A 76-residue minibinder against the E3 ubiquitin-protein ligase XBOS34

The surface that the binder covered on XBOS34, an E3 ubiquitin-protein ligase from flowering plants, was a patchwork of cysteine-rich loops, short strands and neighbouring helices. All structures and binding outcomes described here were computed, and none was measured.

Target sequence: MARLHQRMNSMQMTLEACMDMQLELQRSVRQEVSAALNWQSRLAEYFVPDESNLKYVRNGVCCLCRDAKIDSLLYRCGHMCACSKCAQKLLEGRVKCPMCRAPVIEVTPAYSIQ

Starting binder sequence: GPLPYSNEAFDEALDFLRRALEKIKDKNSPAYKAALAQFNLISEIRSGKRPPQNGDILLLADPDGKFRPVRIERPQ

Computed backbone of the complex, before any changes:
């Protein structure tokens, strides 16, 4: 019992360190690339979903039911725009991603780390 | 209206990381090593060689174009 709890605590500490590294990567790389290429601004210009979808997704809310939090990642495109329940309906109904129209092959639980 | 759809999130992440790897001068820096690890991980996921696995942390763009970490949670 003590070894299992210690292993679980160690895994959590490792994940937290990985998360901190990812946030540092995002900040460092974003500063270098976005300053030179204006990359974030250009991505925003090319992102053209339905305005209501964008409004909800920006607030972390499923763009389909407009109520539940986004907690899924659509595979293969990688978008997070729907809750798991609605994303499963997309998969079962063979409906394409609302953001990019790529086929939805699998729905993976996921969450954005603040 | 006649609005273009966005690119796939993994493709945008790979393009972002590729440009970052080109711009980071110190290839021994933590930022370079982290960017390379992310590029390789997302490349394998995007190609279908490796599905997203529990505990993966993926650097993906939000709708505003800002990149942030996403944690994959699969029940085991």
């Amino acid at each position: 019992m003590a070894r299992l709890h210690q292993r679980m605590n160690s895994m959590q500490m490792t994940l937290e360190a990985c998360m901190d590294m990812q946030l540092e990567l995002q900040r460092s790389v974003r500063q270098e690339v976005s300053a030179a290429l204006n990359w974030q601004s250009r991505l925003a210009e090319y992102f053209v979903p339905d305005e209501s979808n964008l409004k909800y997704v920006r607030n972390g809310v499923c763009c389909l039911c407009r109520d539940a939090k986004i907690d899924s990642l659509l595979y293969r495109c990688g978008h997070m725009c729907a809750c798991s329940k609605c994303a499963q309906k997309l998969l079962e109904g063979r409906v394409k991603c609302p953001m990019c129209r790529a086929p939805v092959i699998e729905v993976t639980p996921a969450y954005s780390i603040q | 209206g006649p609005l273009p759809y966005s690119n796939e999130a993994f493709d945008e992440a790979l393009d972002f990381l590729r440009r970052a790897l080109e711009k980071i001068k110190d290839k021994n820096s933590p930022a370079y090593k982290a960017a390379l690890a992310q590029f390789n991980l997302i490349s394998e996921i995007r190609s279908g060689k490796r599905p997203p696995q529990n505990g993966d942390i993926l650097l993906l763009a939000d709708p505003d174009g800002k990149f942030r970490p996403v944690r994959i949670e699969r029940p085991q």

At the outset, binder Ala9 and Phe10 lay against the target loop around Cys77, and binder residues 69 to 73 ran alongside target residues 109 to 113. Each step was made on the best design so far, called the parent sequence, and compared with it.

Bearing the Ala9Val substitution, the binder was predicted to bind the target less strongly. Ala9, in the first helix, had made a backbone hydrogen bond with target Cys77 and rested against Gly78 and His79. The valine variant could not be placed on the target reliably, so crowding by its branched side chain was only a possible explanation. The change was dropped.

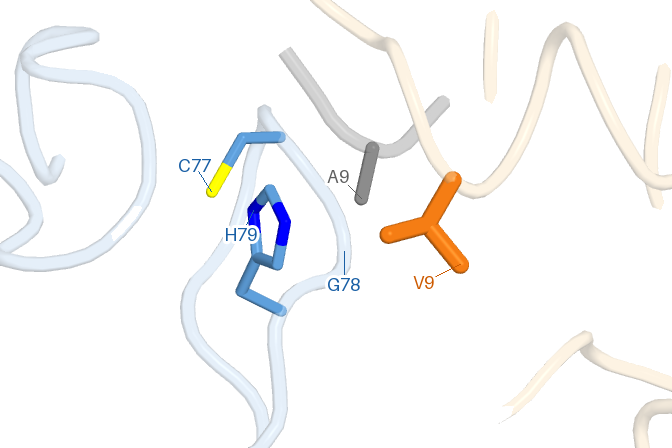
Ala9Val beside target Cys77, Gly78 and His79, with the old side chain in gray, the new one in orange and target residues in blue. These views use one predicted model apiece and draw its polar contacts as dashes; the text follows the consensus of the predictions, so the two can differ.

Introduced together, Pro4Ser and Pro63Trp gave a predicted affinity that was compromised. Position 4 only grazed the target with either residue. Pro63, in a binder loop, had touched target Phe47, Leu54, Val57 and Arg58, whereas tryptophan kept just Leu54 and Arg58. Binder Leu3 and Tyr5 also lost packing. Neither change could be blamed alone, and both were discarded.

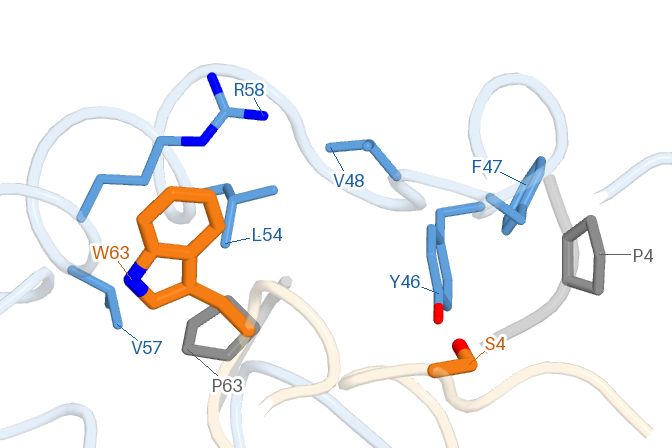
Pro63Trp and Pro4Ser with target Tyr46, Phe47, Val48, Leu54, Val57 and Arg58.

The predicted effect of Arg74Leu was that binding got much weaker. Arg74, just beyond the binder's second strand, had formed a salt bridge with target Glu106 and had both hydrogen-bonded to and leaned on Thr108. Leucine can supply neither charge nor a side-chain hydrogen bond, which plausibly explained the result, although no dependable model of the complex emerged. Arginine stayed.

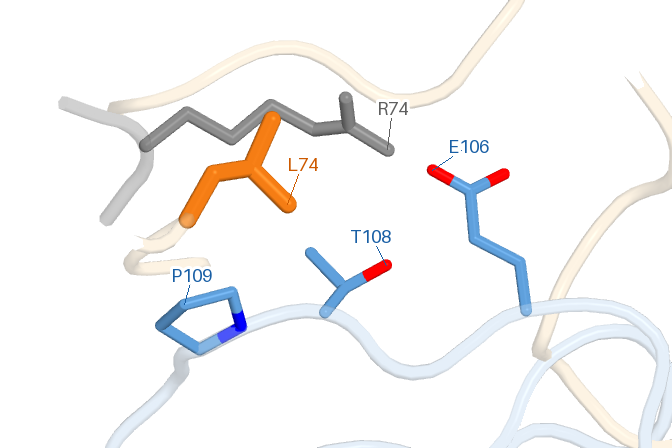
Arg74Leu laid onto the parent's pose, near target Glu106, Thr108 and Pro109.

What was modeled next was Glu8Arg with Asp64Tyr, and the pair appeared to impair binding. Glu8, just before the first helix, had packed against target Cys77 and Ala102, while arginine only brushed Cys77 and His79. Tyr64 lay against target Arg58 without the salt bridge that aspartate had made. The binder shifted, gaining a hydrogen bond from its Ser47 backbone to target Arg76, but its Ser6 lost a backbone bond with target Met99. Any of the losses might have mattered, and neither change was kept.

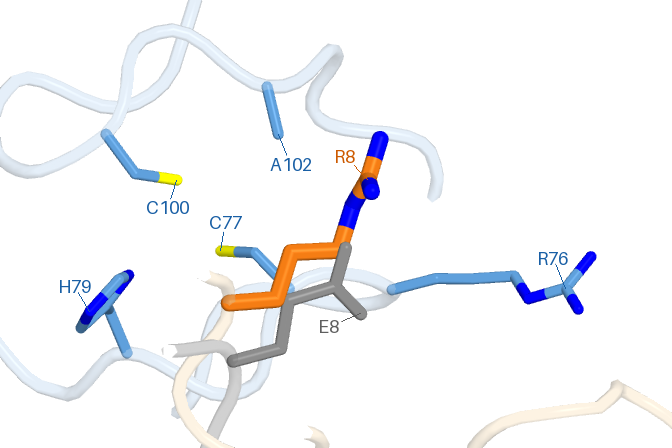
Glu8Arg with target Arg76, Cys77, His79, Cys100 and Ala102.

Once Ser6Ala and Pro63Phe were in the sequence, predicted affinity was higher. Ala6 gave up serine's side-chain hydrogen bond to target Met99 and its contact with Phe47, but kept the backbone bond to Met99. Phe63 held on to target Leu54 and Val57 and exchanged Phe47 and Arg58 for His79 and Met99, a largely nonpolar setting that suits an aromatic ring. Binder Asn7 also gained a backbone hydrogen bond to target His79. The credit could not be divided, and both changes entered the parent sequence.

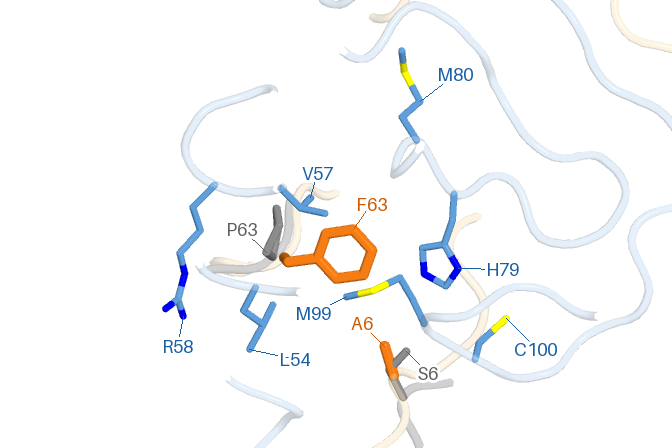
Pro63Phe and Ser6Ala among target Leu54, Val57, Arg58, His79, Met80, Met99 and Cys100.

Bearing Glu8Pro, the binder was predicted to bind more strongly. Proline kept the contact with target Cys77 and let go of Ala102, and the binder moved so that its Phe63 reached target Cys81. Proline restricts the backbone and often fits at the start of a helix, so it may have held binder Ala9 and Phe10 ready for their hydrogen bonds. It was carried forward.

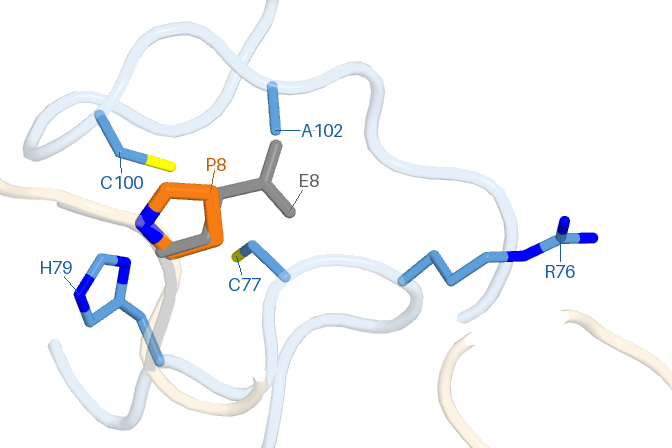
Glu8Pro with target Arg76, Cys77, His79, Cys100 and Ala102.

Introduced into this parent, Ala9Leu gave a severely compromised predicted affinity. As with valine, the binding arrangement was too uncertain to read. Alanine's methyl group had sat against target Gly78 and His79, and the larger leucine probably could not fit there while the backbone bonded to Cys77. Alanine was retained.

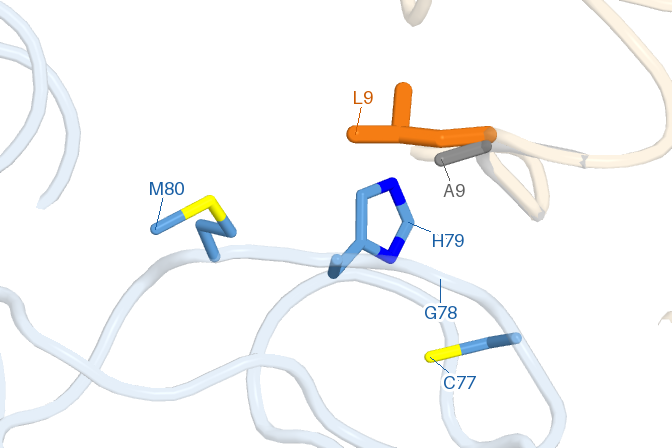
Ala9Leu laid onto the parent's pose, beside target Cys77, Gly78, His79 and Met80.

The computed effect of Pro51Glu was far weaker binding. This loop proline had hardly touched target Tyr75, but the glutamate put a negative charge near target Glu106, the salt-bridge partner of binder Arg74. The binder shifted and its Phe63 left target Cys81. Repulsion was a reasonable explanation, perhaps compounded by a more flexible loop, and the change was rejected.

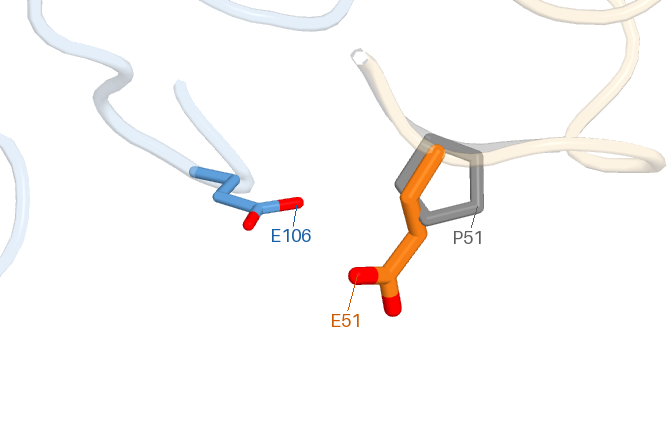
Pro51Glu near target Glu106, with the old binder laid onto the new pose.

Ala9Arg was modeled next, and it appeared to impair binding greatly. Arginine still lay against target Gly78 and His79, but the backbone bond to Cys77 was gone. In the displaced binder, Asn7 and Phe63 both lost hold of target His79, and Phe63 also lost Cys81. The long side chain seemed to pry the surfaces apart, and it was not kept.

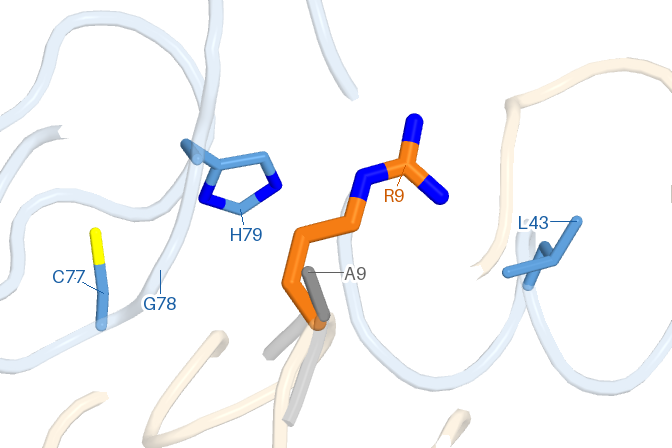
Ala9Arg with target Leu43, Cys77, Gly78 and His79, the old binder laid onto the new pose.

Once Ala9Tyr was in the sequence, expected affinity was much lower. No trustworthy placement was found, so the ring's contacts were unknown. Since aliphatic, charged and aromatic replacements had all fared poorly, size looked like the common problem beside target Gly78 and His79. The parent sequence stood.

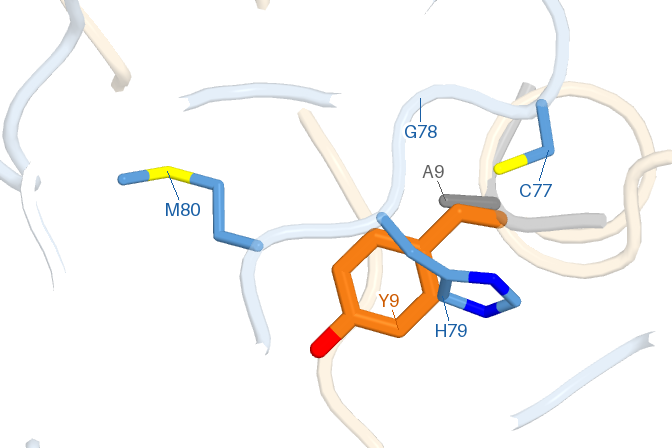
Ala9Tyr laid onto the parent's pose, beside target Cys77, Gly78, His79 and Met80.

Bearing Pro4Ile and Asn7Tyr, the binder was predicted to bind with about the same strength. Where proline had skimmed target Pro49, Ile4 packed along Ala44 to Phe47 and made a backbone bond with Val48. Tyr7 kept the backbone bond to target His79 and added contact with Tyr46. The binder shifted, its Tyr5 and Ala6 gained contacts, and its Phe63 left target Cys81. More contact therefore brought no clear predicted benefit, and the pair was set aside.

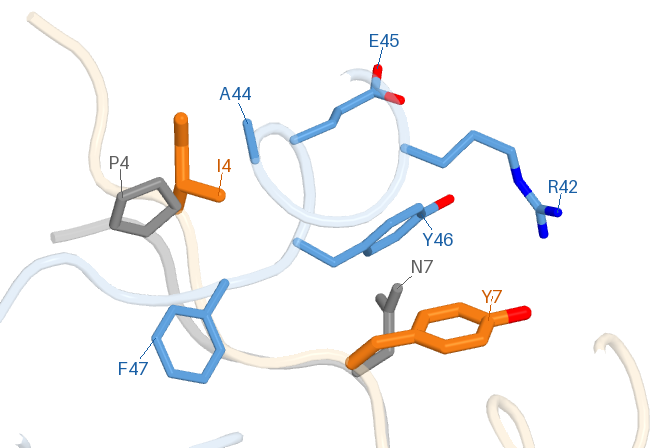
Pro4Ile and Asn7Tyr with target Arg42, Ala44, Glu45, Tyr46 and Phe47, the old binder laid onto the new pose.

Introduced together, Tyr5Glu and Ile57Val sharply compromised the predicted affinity. Tyr5 had hydrogen-bonded to the backbone of target Phe47 and spread across Val48, Pro49, Met99, Cys100 and Arg101. Glutamate barely reached Cys100, and the binder moved. In the first strand, Val57 touched target Ile113 just as isoleucine had. Losing the broad aromatic surface was the likelier cause, though it was not tested alone. Both changes were dropped.

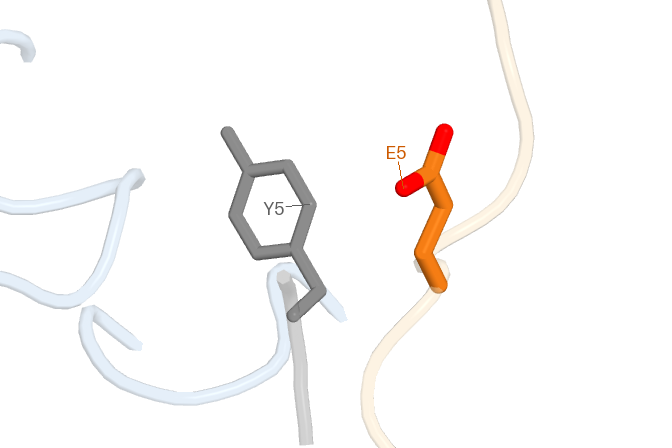
Tyr5Glu with the old binder laid onto the new pose and no target residue close enough to draw.

The expected effect of Arg50Lys was weaker binding. Both loop residues were positively charged and made only glancing contact with target Tyr75. The binder shifted, its Phe16 and Ala34 picking up target Val29 and Met21 while its Phe63 lost Cys81. That loss had also occurred in the neutral Pro4Ile and Asn7Tyr step, so the contacts gave no clear explanation. Arginine remained.

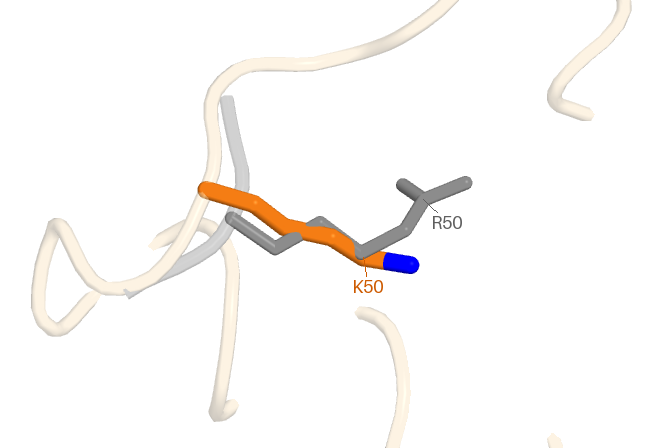
Arg50Lys with the old binder laid onto the new pose and no target residue close enough to draw.

What was modeled in the following step was Pro52His with Asp64Asn, which appeared to enhance binding. His52 kept proline's contact with target Tyr75 and also touched and hydrogen-bonded to Thr108. Asn64 stayed against target Arg58 without a salt bridge. As the binder shifted, its Phe63 backbone gained a hydrogen bond to Arg58, and its Ile72 left target Thr108. The salt bridge thus looked dispensable, though neither change was isolated. Both joined the parent sequence.

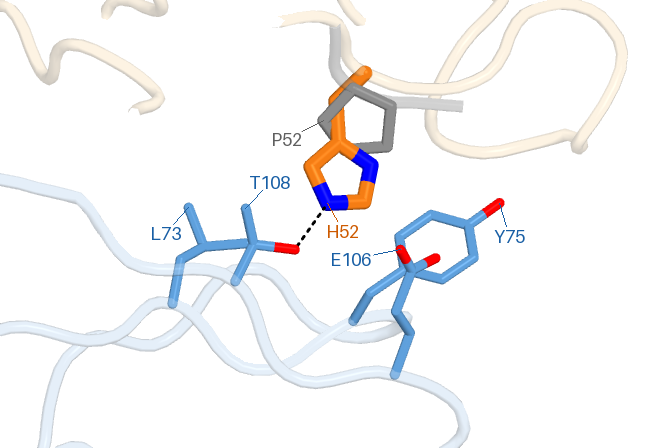
Pro52His near target Leu73, Tyr75, Glu106 and Thr108, with the old binder laid onto the new pose.

Once Ala9Val was placed in this newer parent, predicted affinity was far lower. This time the contacts could be read: valine kept the backbone bond to target Cys77 and packed against Cys77, Gly78 and His79. However, the binder moved, its Phe10 lost its own backbone bond to Cys77, and its Ile45 stopped packing against target Tyr75. Even a little extra bulk seemed to be accommodated at the neighbours' expense. Alanine stayed.

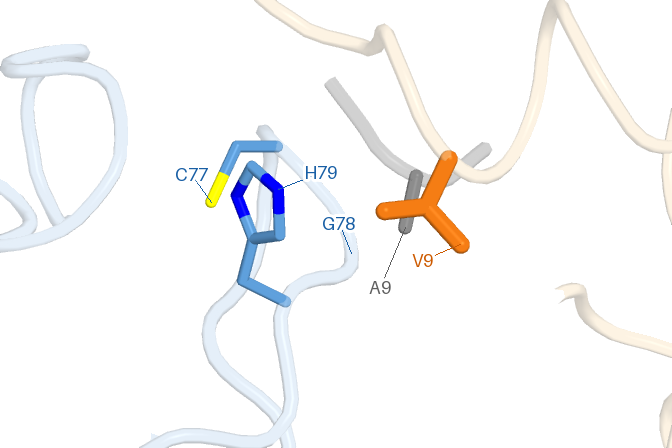
Ala9Val beside target Cys77, Gly78 and His79.

Bearing Leu60Glu and Arg71Tyr, the binder was predicted to bind much less strongly. In the second strand, Tyr71 preserved arginine's backbone bond with target Tyr111 and its packing on Tyr111 and Ile113, and added a hydrogen bond to target Arg7. In the first strand, Leu60 had lightly touched target Leu73 and Gly78, and glutamate also skimmed His79 and Met80. The binder shifted and gained scattered contacts, which did not explain the decline. A charge in a sheltered spot may have been costly, but that remained a guess. Neither change was kept.

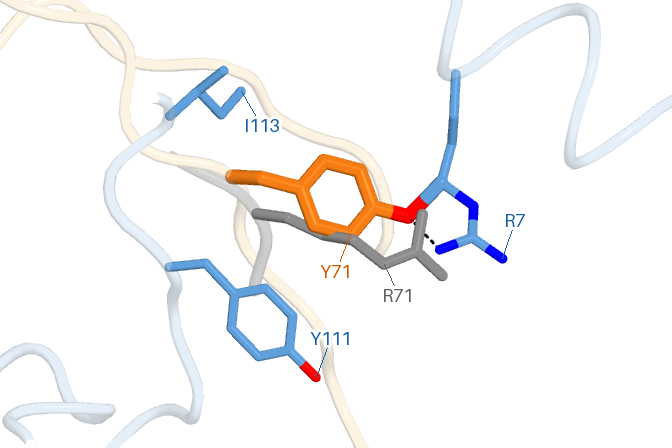
Arg71Tyr with target Arg7, Tyr111 and Ile113.

Introduced together, Phe10Val and Ile45Leu gave a greatly reduced predicted affinity. Phe10 had covered target Tyr75 through Gly78, whereas valine touched only Cys77. Leu45, in the second helix, no longer packed against target Tyr75, and binder Arg74 lost its packing on target Thr108. The backbone hydrogen bonds at both changed positions survived, suggesting that they could not make up for lost side-chain cover around Tyr75. The pair was discarded.

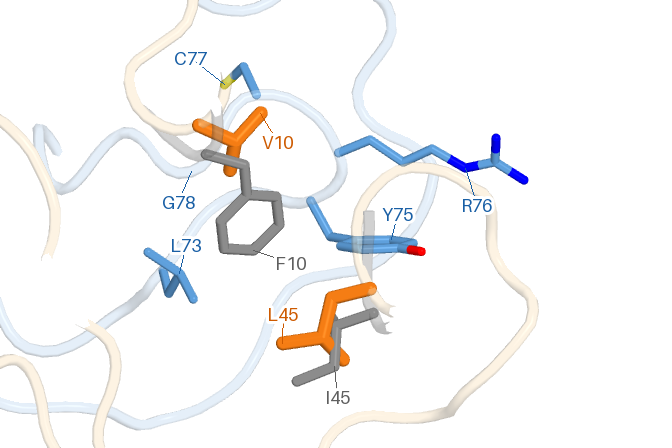
Phe10Val and Ile45Leu with target Leu73, Tyr75, Arg76, Cys77 and Gly78.

The predicted effect of His52Leu was stronger binding. Leucine kept the packing against target Tyr75 while giving up histidine's contact and hydrogen bond with Thr108. A nonpolar side chain may have suited the tyrosine ring better, and a hydrogen bond gains little when it merely replaces one to water. The change was kept.

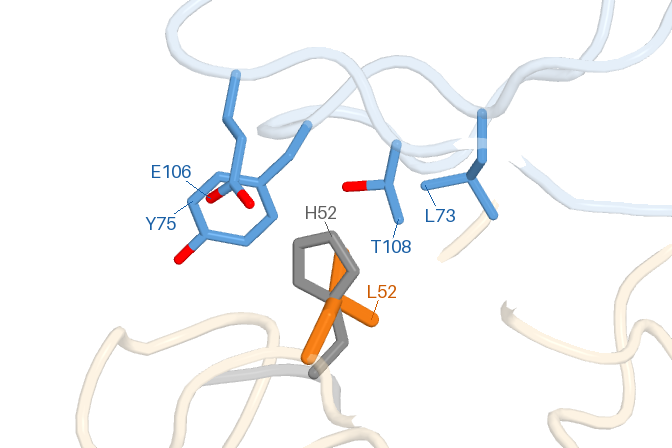
His52Leu near target Leu73, Tyr75, Glu106 and Thr108.

That variant was the best design overall. It differed from the start by Ser6Ala, Glu8Pro, Pro52Leu, Pro63Phe and Asp64Asn, and it was predicted to bind far better, with a confidently modeled interface.

Final binder sequence: GPLPYANPAFDEALDFLRRALEKIKDKNSPAYKAALAQFNLISEIRSGKRPLQNGDILLLADFNGKFRPVRIERPQ

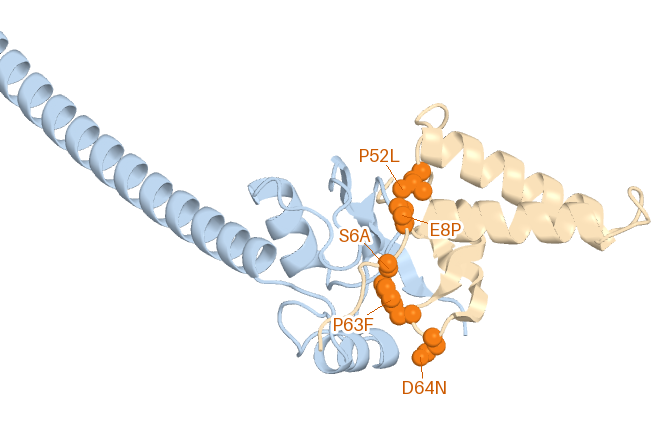
The final complex, with the target in pale blue, the binder in pale orange and side chains that differ from the start as orange spheres.

The predictions favored a binder that fitted closely against the target loop from Tyr75 to His79. On the binder, that meant proline at position 8, a side chain as small as alanine at 9, and backbone bonds from 9 and 10 to target Cys77. Nonpolar cover of target Tyr75 came from binder Phe10, Ile45 and Leu52. Binder Arg74 supplied the positive charge for target Glu106, while the backbone of binder residues 69 to 73 paired with target Pro109, Tyr111 and Ile113. With less certainty, because they were changed only in pairs, the predictions favored binder Tyr5 across target Pro49 and Met99 to Arg101, and binder Phe63 among target Leu54, Val57, His79, Cys81 and Met99. They argued against added bulk at position 9, a negative charge at 51, a nonpolar residue at 74, lysine at 50, and stripping packing away from target Tyr75.